# Reading a nanobody interface, one step at a time

The target is a NIPSNAP family protein from Phyllobacteriaceae.

Target sequence: MIYDLRTYTCRAGTMKTHLELYGRHGYPVQKRHLGTPLVYAVTETGKLNSYVHLWAFDNAADRETRRAKMEKDPDWIAYRKMSREAGYLVAQENTLLSGPLDFVEAGPRQG

Starting nanobody, numbered sequentially along the chain: EVQLVESGGGVVQPGGSLRLSCVASRIIVSLVFMAWYRQTPGNQRDWLATILTDGKIFYADSVKGRFTVSRDNAKNTVYLQMNSLRPEDTALYYCRDMDNQYWGQGTLVTVSS

Predicted starting complex, target first:
Amino acid sequence: MIYDLRTYTCRAGTMKTHLELYGRHGYPVQKRHLGTPLVYAVTETGKLNSYVHLWAFDNAADRETRRAKMEKDPDWIAYRKMSREAGYLVAQENTLLSGPLDFVEAGPRQG
Amino acid sequence: EVQLVESGGGVVQPGGSLRLSCVASRIIVSLVFMAWYRQTPGNQRDWLATILTDGKIFYADSVKGRFTVSRDNAKNTVYLQMNSLRPEDTALYYCRDMDNQYWGQGTLVTVSS
Repeated sequence: MIYDLRTYTCRAGTMKTHLELYGRHGYPVQKRHLGTPLVYAVTETGKLNSYVHLWAFDNAADRETRRAKMEKDPDWIAYRKMSREAGYLVAQENTLLSGPLDFVEAGPRQG
Repeated sequence: EVQLVESGGGVVQPGGSLRLSCVASRIIVSLVFMAWYRQTPGNQRDWLATILTDGKIFYADSVKGRFTVSRDNAKNTVYLQMNSLRPEDTALYYCRDMDNQYWGQGTLVTVSS
């Protein structure tokens, strides 16, 4: 498995409006191509005006393939245009992780 | 439960104008994001414009400067004013409630020479 931990930072005062735009125009497209993220959360303390989402992929080729399809989706291109013109996002970063580690118990399957 | 009814479509010559209406029920158009899309046969729906709750409007490059979105809150209606129409604007036009992800039935616009 590989995991893509993404952190997006909004201009102060624009987080709510950005998440409204993303939730309506962006997230449905991402879900269509990438599936449901493992985590999607707003930063409560520390670097305010940021949010985090965590995606899981079988491997690097899986991530590359699914993201390439998303990037060509006309609805994603439309969202990117709206987001760029709105100017709410000021930074984005990611960290690729590999795991789970061998000594970690099988995750929370007790649900 | 949300119902969106588009109207105002028809046949028009190139260079002409049409005004489409989208009357909403069971939602308040000023409290949700409303969008216009169009679709040609065999293709997916293409986004044209979105009006946000605060009245800010975004347009696709293909229609920017020719199409204008407006909202009449008293009539619970969103409009698409289409000017300088071209044959490639021929399509079925839909309004969409972006908060609840509901579509109208569509109204046909034909631009024929």

Every structure and outcome here is a computed prediction, and none rests on a binding measurement.

## 1. What does K56H+Y59Q do in CDR2?

The pair is predicted to weaken binding greatly, so the starting design remains the running best. The binder's Lys56 only grazes target Ala86 and Tyr88, and its Tyr59 only grazes target Lys81, yet the variant cannot be placed with confidence. Such light contacts do not explain so large a loss.

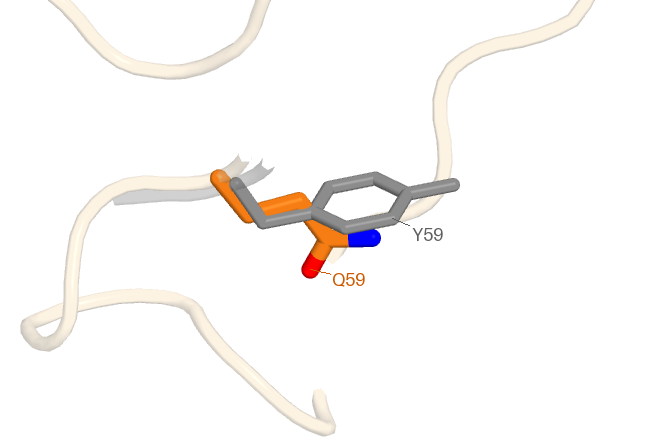
Close-up of Y59Q, with the old side chain gray and the new one orange; target residues are blue in these views, but none is near enough to be drawn here. In every panel, a dashed line is a polar contact in that particular model; the text counts only contacts that most of the models share.

## 2. How does T50P+L52V fare in the same loop?

It is far inferior by the score and is discarded. The binder's Thr50 hydrogen-bonds to target His25 and rests against it, while Leu52 has no steady partner. No reliable pose emerges for the variant. Proline lacks threonine's hydroxyl and constrains the backbone, which may matter, though Val52 could also contribute.

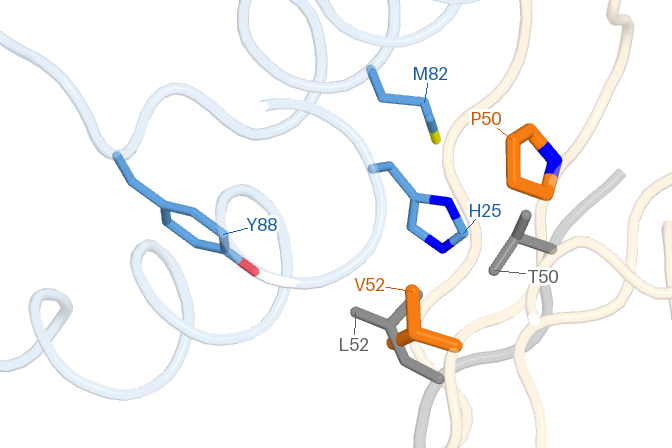
T50P+L52V with target His25, Met82 and Tyr88.

## 3. What happens with F33M+L52Y, spanning CDR1 and CDR2?

Predicted binding weakens sharply, and neither substitution is kept. The binder's Phe33 lies against Glu20, Leu21 and Arg24 on a target helix. Methionine trades that rigid ring for a flexible chain, while tyrosine adds bulk at binder position 52. The variant's placement is uncertain, and the two effects cannot be separated.

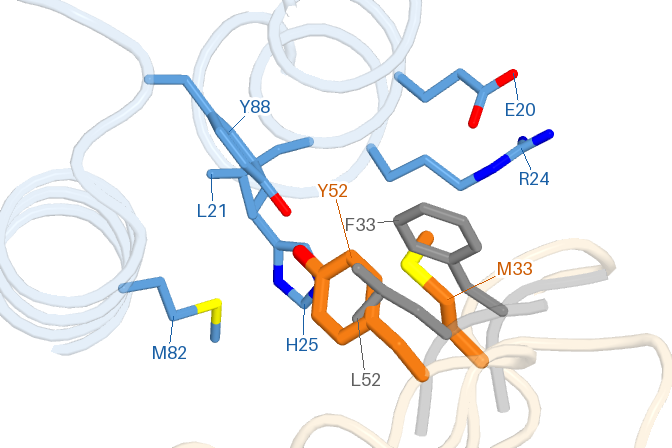
F33M+L52Y with target Glu20, Leu21, Arg24, His25, Met82 and Tyr88.

## 4. What follows from T50I+L52F in CDR2?

By the score, this variant is far inferior to the running best, which stands. Isoleucine branches like the binder's Thr50 but cannot make its side-chain hydrogen bond to target His25. Phenylalanine meanwhile enlarges binder position 52. Without a dependable pose, the missing hydroxyl is only a candidate explanation.

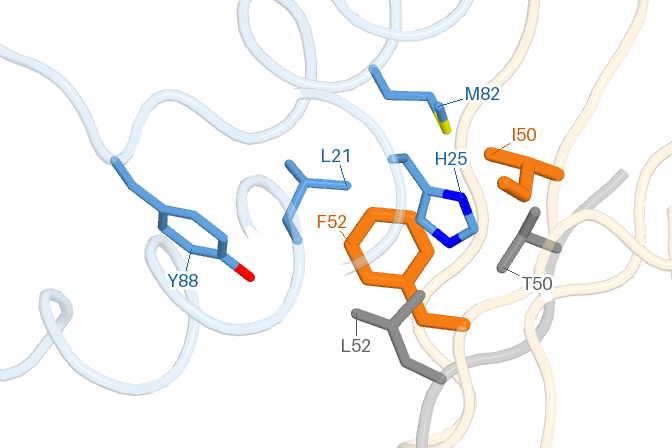
T50I+L52F with target Leu21, His25, Met82 and Tyr88.

## 5. What does F58I do on its own in CDR2?

It is predicted to weaken binding greatly and is set aside. The binder's Phe58 covers Met82, Glu85 and Ala86 on a second helical stretch of the target. Isoleucine is also hydrophobic, but gives no trustworthy pose, which suggests that hydrophobic character alone is not enough here.

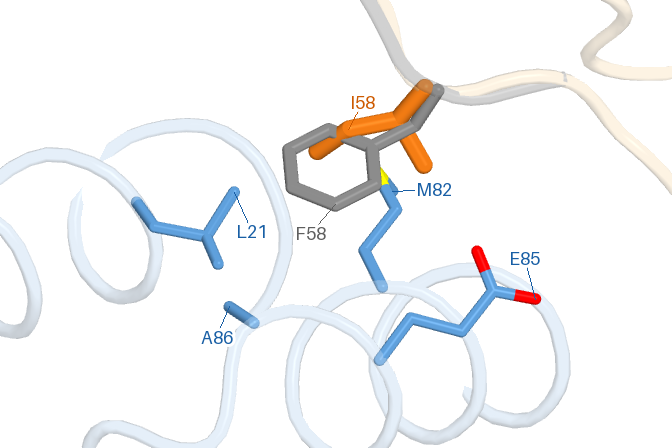
F58I laid onto the earlier pose, with target Leu21, Met82, Glu85 and Ala86.

## 6. How does CDR3 respond to M98S+D99E?

The result is far inferior by the score, so both original residues stay. The binder's Met98 leans on target Arg24 and His25, and Asp99 both touches Arg24 and forms a salt bridge with it. Serine offers much less packing surface, and glutamate holds the same charge farther out. Either might explain why no convincing arrangement is found.

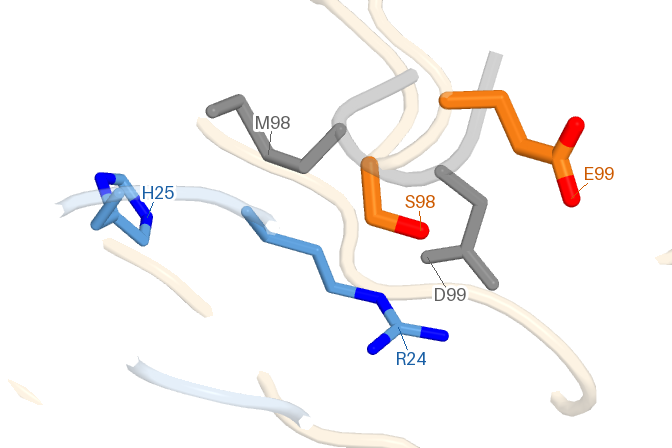
M98S+D99E laid onto the earlier pose, with target Arg24 and His25.

## 7. What is the effect of F58P in CDR2?

A large weakening of binding is predicted, and the binder keeps Phe58. Proline has little reach toward target Met82, Glu85 and Ala86, which the phenyl ring contacts. It also removes a backbone NH and may distort the local fold. The modelled complex is too uncertain to tell which matters.

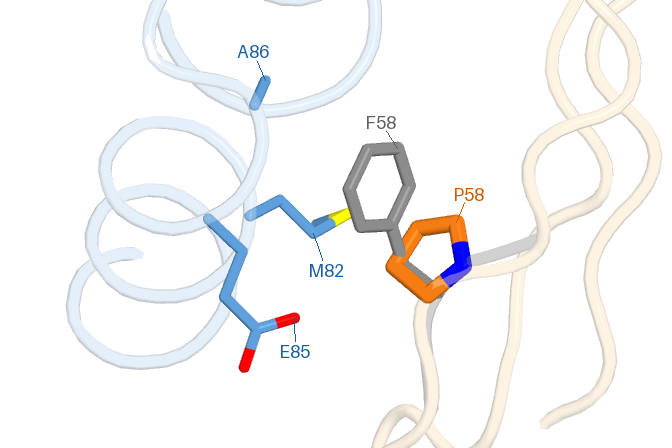
F58P laid onto the earlier pose, with target Met82, Glu85 and Ala86.

## 8. Where does D99Q in CDR3 leave the design?

It leaves it far inferior by the score, and is dropped. Glutamine is longer than the binder's Asp99 and neutral, so it cannot form the salt bridge with target Arg24. No pose is well supported. This single substitution shows that the position matters, probably through charge, length or both.

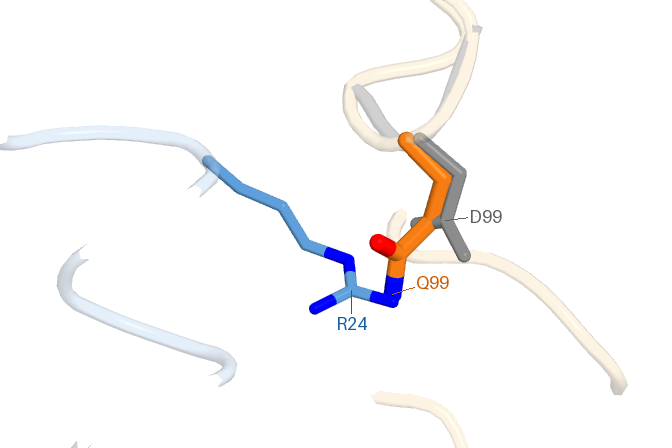
D99Q laid onto the earlier pose, with target Arg24.

## 9. What does F58Y change in CDR2?

It is predicted to weaken binding plainly, so the running best holds. The binder's Tyr58 keeps the packing that Phe58 has with target Met82 and Glu85, but loses Ala86. Tyrosine adds only a hydroxyl, and that polar tip may sit poorly near the alanine's nonpolar methyl group.

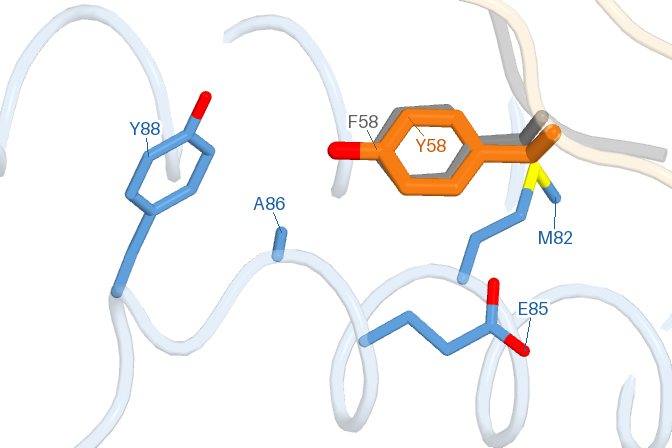
F58Y with target Met82, Glu85, Ala86 and Tyr88.

## 10. How does F58W compare at that position?

The score puts it far below the running best, and it is not adopted. Tryptophan is aromatic like the binder's Phe58, but yields no credible pose. Its double ring may be too broad for the space beside target Met82, Glu85 and Ala86.

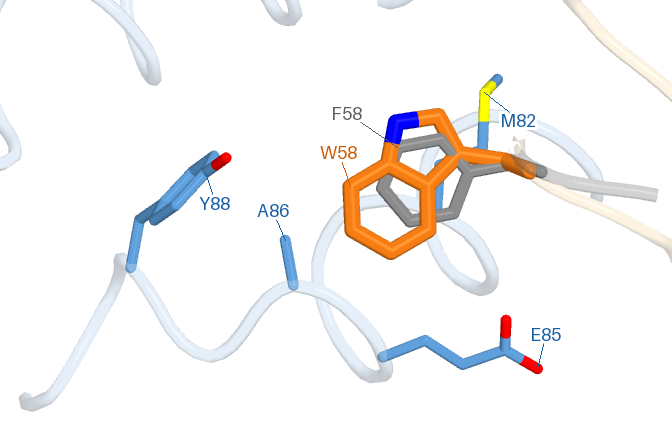
F58W with target Met82, Glu85, Ala86 and Tyr88.

## 11. What comes of F58V+Y59L in CDR2?

Predicted binding is about unchanged, and the starting design stays the running best. The binder's Val58 contacts target Lys81, Met82 and Glu85 but no longer Ala86, while Leu59 brushes Lys81 as tyrosine did.

The whole binder shifts. Its Phe33 trades target Glu20 and Arg24 for His25 and Met82, its Trp47 leaves Met82, and its Tyr37 gains a hydrogen bond to target Asp75. These gains may offset the losses. A ring at binder position 58 is therefore not indispensable, at least with Leu59 and a different pose.

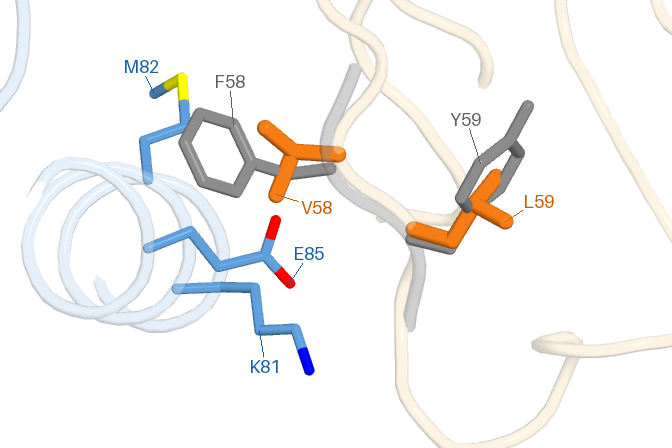
F58V+Y59L with target Lys81, Met82 and Glu85, the old binder laid onto the new pose.

## 12. What does L52F do on its own in CDR2?

It is predicted to strengthen binding plainly and becomes the running best. Where the binder's Leu52 has no steady contact, Phe52 reaches target Leu21 and the loop residue Tyr88. The larger ring probably covers hydrophobic surface that was left open. Since step 4 also contained L52F, its loss now points toward T50I, alone or in combination.

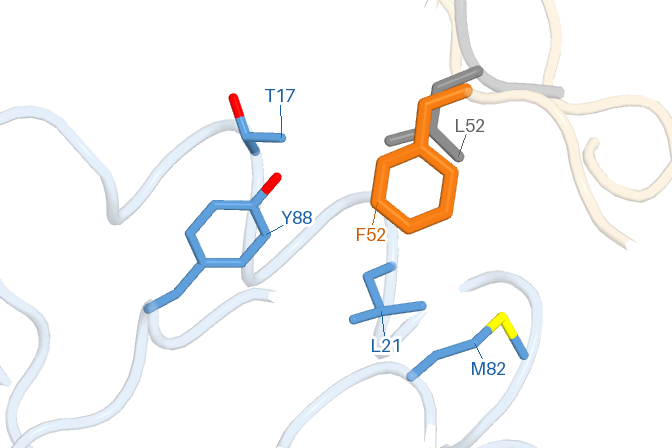
L52F with target Thr17, Leu21, Met82 and Tyr88.

## 13. How does F33V+F52L fare across CDR1 and CDR2?

The pair is plainly superior by the score and is carried forward as the running best. The binder's Val33 keeps target Glu20 and Arg24 but gives up Leu21. The restored Leu52 holds Leu21, though not Tyr88. The binder's Thr53 now settles against target Glu20, hydrogen-bonding through both backbone and side chain, while its Phe58 loses target Glu85.

Because position 52 has reverted, this design differs from the start only by F33V, which isolates that substitution's benefit. The compact valine may let CDR2 approach the target helix more closely.

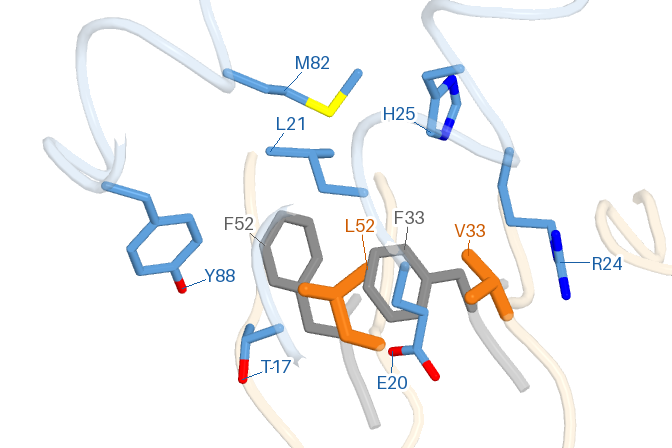
F33V+F52L with target Thr17, Glu20, Leu21, Arg24, His25, Met82 and Tyr88.

## 14. What is the effect of T53N in CDR2?

Binding is predicted to weaken greatly, so Thr53 stays. This binder residue engages target Glu20 through packing and through backbone and side-chain hydrogen bonds. Asparagine can also donate hydrogen bonds, yet gives no reliable pose. The position of threonine's hydroxyl, close to the backbone, probably matters more than polarity alone.

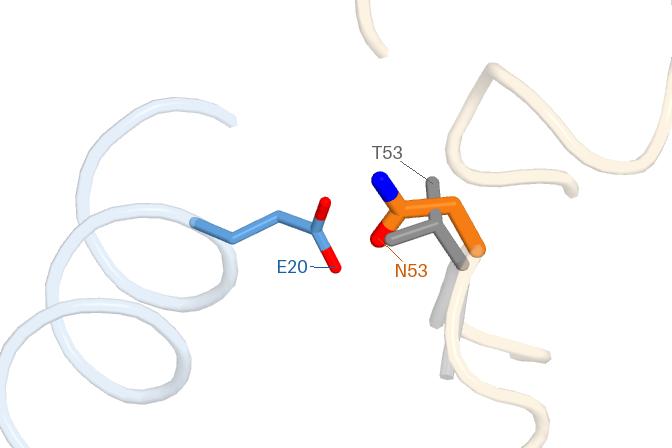
T53N laid onto the earlier pose, with target Glu20.

## 15. What happens with T50G in CDR2?

This variant is far inferior by the score and is discarded. Glycine removes the side chain with which the binder's Thr50 touches and hydrogen-bonds to target His25, and it loosens the backbone. The placement becomes uncertain. Changed alone, Thr50 proves important to the prediction, plausibly as an anchor on the histidine.

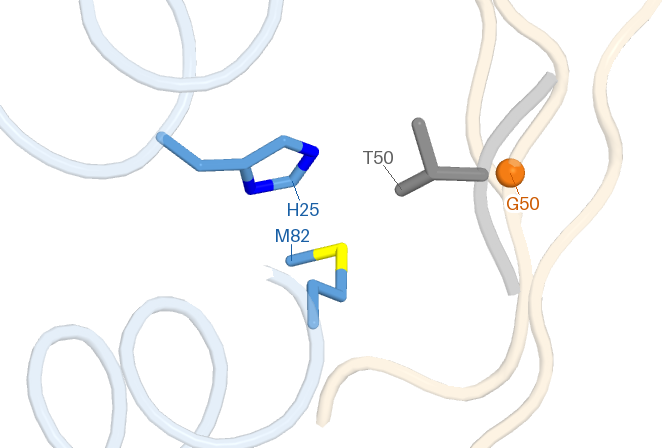
T50G laid onto the earlier pose, with target His25 and Met82.

## 16. What does A35L+M98Q do across CDR1 and CDR3?

A large loss of binding strength is predicted, and the running best is unchanged. The binder's Ala35 only skims target His25, whereas Leu35 presses on Arg24. Its Gln98 keeps methionine's contact with target Arg24 but loses His25.

The pose moves. Binder Tyr37 gains a hydrogen bond to target Arg24, and binder Trp47 leaves Ala78 for Arg24 and His25. Binder Val33 loses Arg24, and binder Asp54 loses its hydrogen bond to target Thr17. Extra bulk at 35 or polarity at 98 may drive the shift, and the new contacts apparently do not compensate.

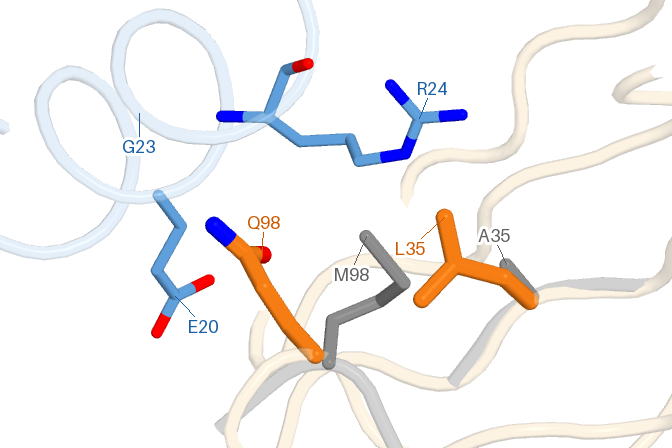
A35L+M98Q with target Glu20, Gly23 and Arg24, the old binder laid onto the new pose.

## 17. How does CDR1 respond to V33E?

By the score the variant is far inferior, so the binder keeps Val33, which nestles against target Glu20 and Arg24. Glutamate could in principle pair with the arginine, but no dependable pose appears. Repulsion from Glu20, or the cost of burying a charge, may outweigh that attraction.

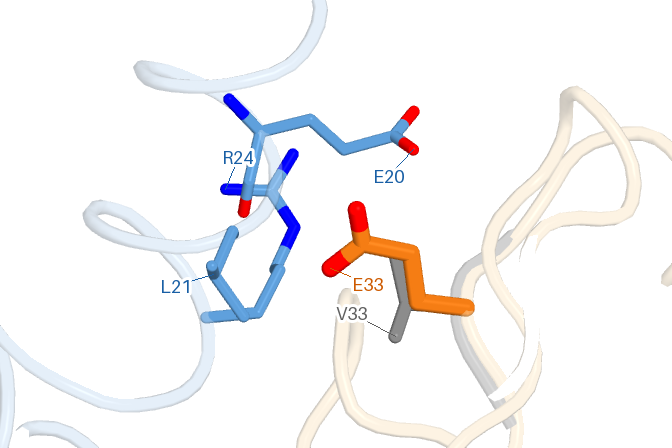
V33E laid onto the earlier pose, with target Glu20, Leu21 and Arg24.

## 18. What follows from L52F+F58Y in CDR2?

Together they are predicted to weaken binding greatly, and neither is kept. In the running best, binder Leu52 and Phe58 share target Leu21, with Phe58 also covering Met82 and Ala86. Enlarging both may crowd this patch, though the pose is too doubtful to confirm it. Tyr58 was already unfavorable in step 9, and the gain from Phe52 came with Phe33 present.

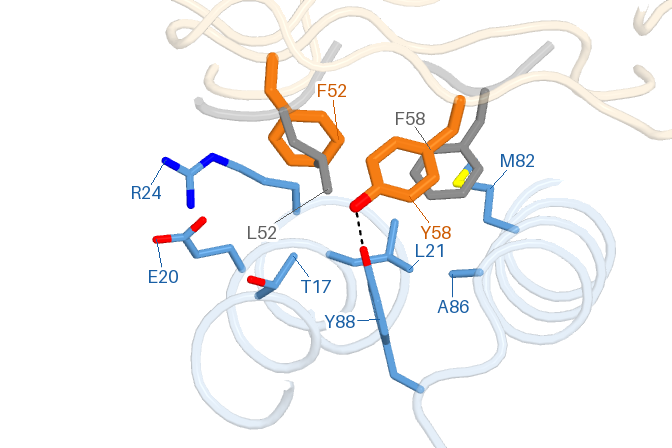
L52F+F58Y with target Thr17, Glu20, Leu21, Arg24, Met82, Ala86 and Tyr88.

## 19. How does T50S+F58Y fare in CDR2?

It is far inferior by the score, and the running best stands. Serine keeps the hydroxyl that binder Thr50 offers target His25 but lacks its methyl group. Tyrosine again adds a polar tip beside target Leu21, Met82 and Ala86. The variant has no convincing pose, and serine's own effect cannot be separated from tyrosine's.

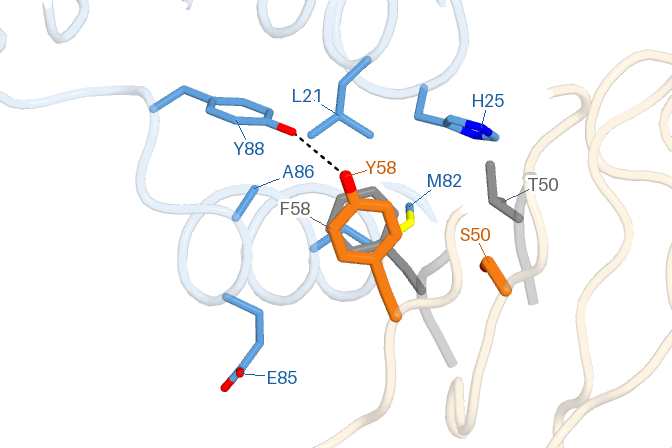
T50S+F58Y with target Leu21, His25, Met82, Glu85, Ala86 and Tyr88.

## What the predictions favor

The best design overall comes from step 13 and differs from the start only by F33V. It is far superior to the start by the score, with a moderately confident predicted interface.

Final sequence: EVQLVESGGGVVQPGGSLRLSCVASRIIVSLVVMAWYRQTPGNQRDWLATILTDGKIFYADSVKGRFTVSRDNAKNTVYLQMNSLRPEDTALYYCRDMDNQYWGQGTLVTVSS

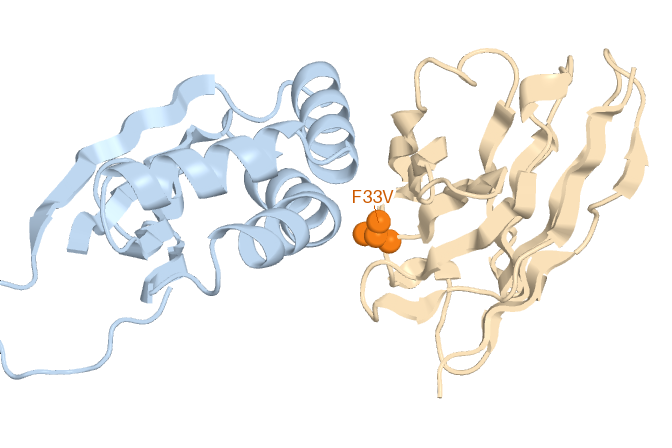
The whole final complex, target pale blue and binder pale orange, with the side chain that differs from the start shown as orange spheres.

Along the target's helical stretch from Thr17 to His25, the predictions favor a compact, nonpolar valine at binder position 33, against Glu20 and Arg24. They favor threonine at binder positions 50 and 53, hydrogen-bonding to target His25 and Glu20 respectively, while binder Asp54 bonds to Thr17. In CDR3, they favor the long, nonpolar Met98 over target Arg24 and His25, and the short, acidic Asp99 paired with Arg24.

The target's hydrophobic patch suits binder Leu52 on Leu21 and binder Phe58 across Leu21, Met82 and Ala86. The framework contributes too, although these residues are never varied: Gln44 meets target Pro74, Trp47 covers Ala78 and Met82, and Asp61 and Lys64 form salt bridges with target Lys81 and Glu85. The backbone of binder Tyr59 also hydrogen-bonds to Lys81.

The predictions argue against a negative charge at binder position 33, replacing either threonine, glutamine at 99, and a ring larger or more polar than phenylalanine at 58. Above all, they favor side chains that fit together, since a smaller residue at one position can let its neighbors make better contacts.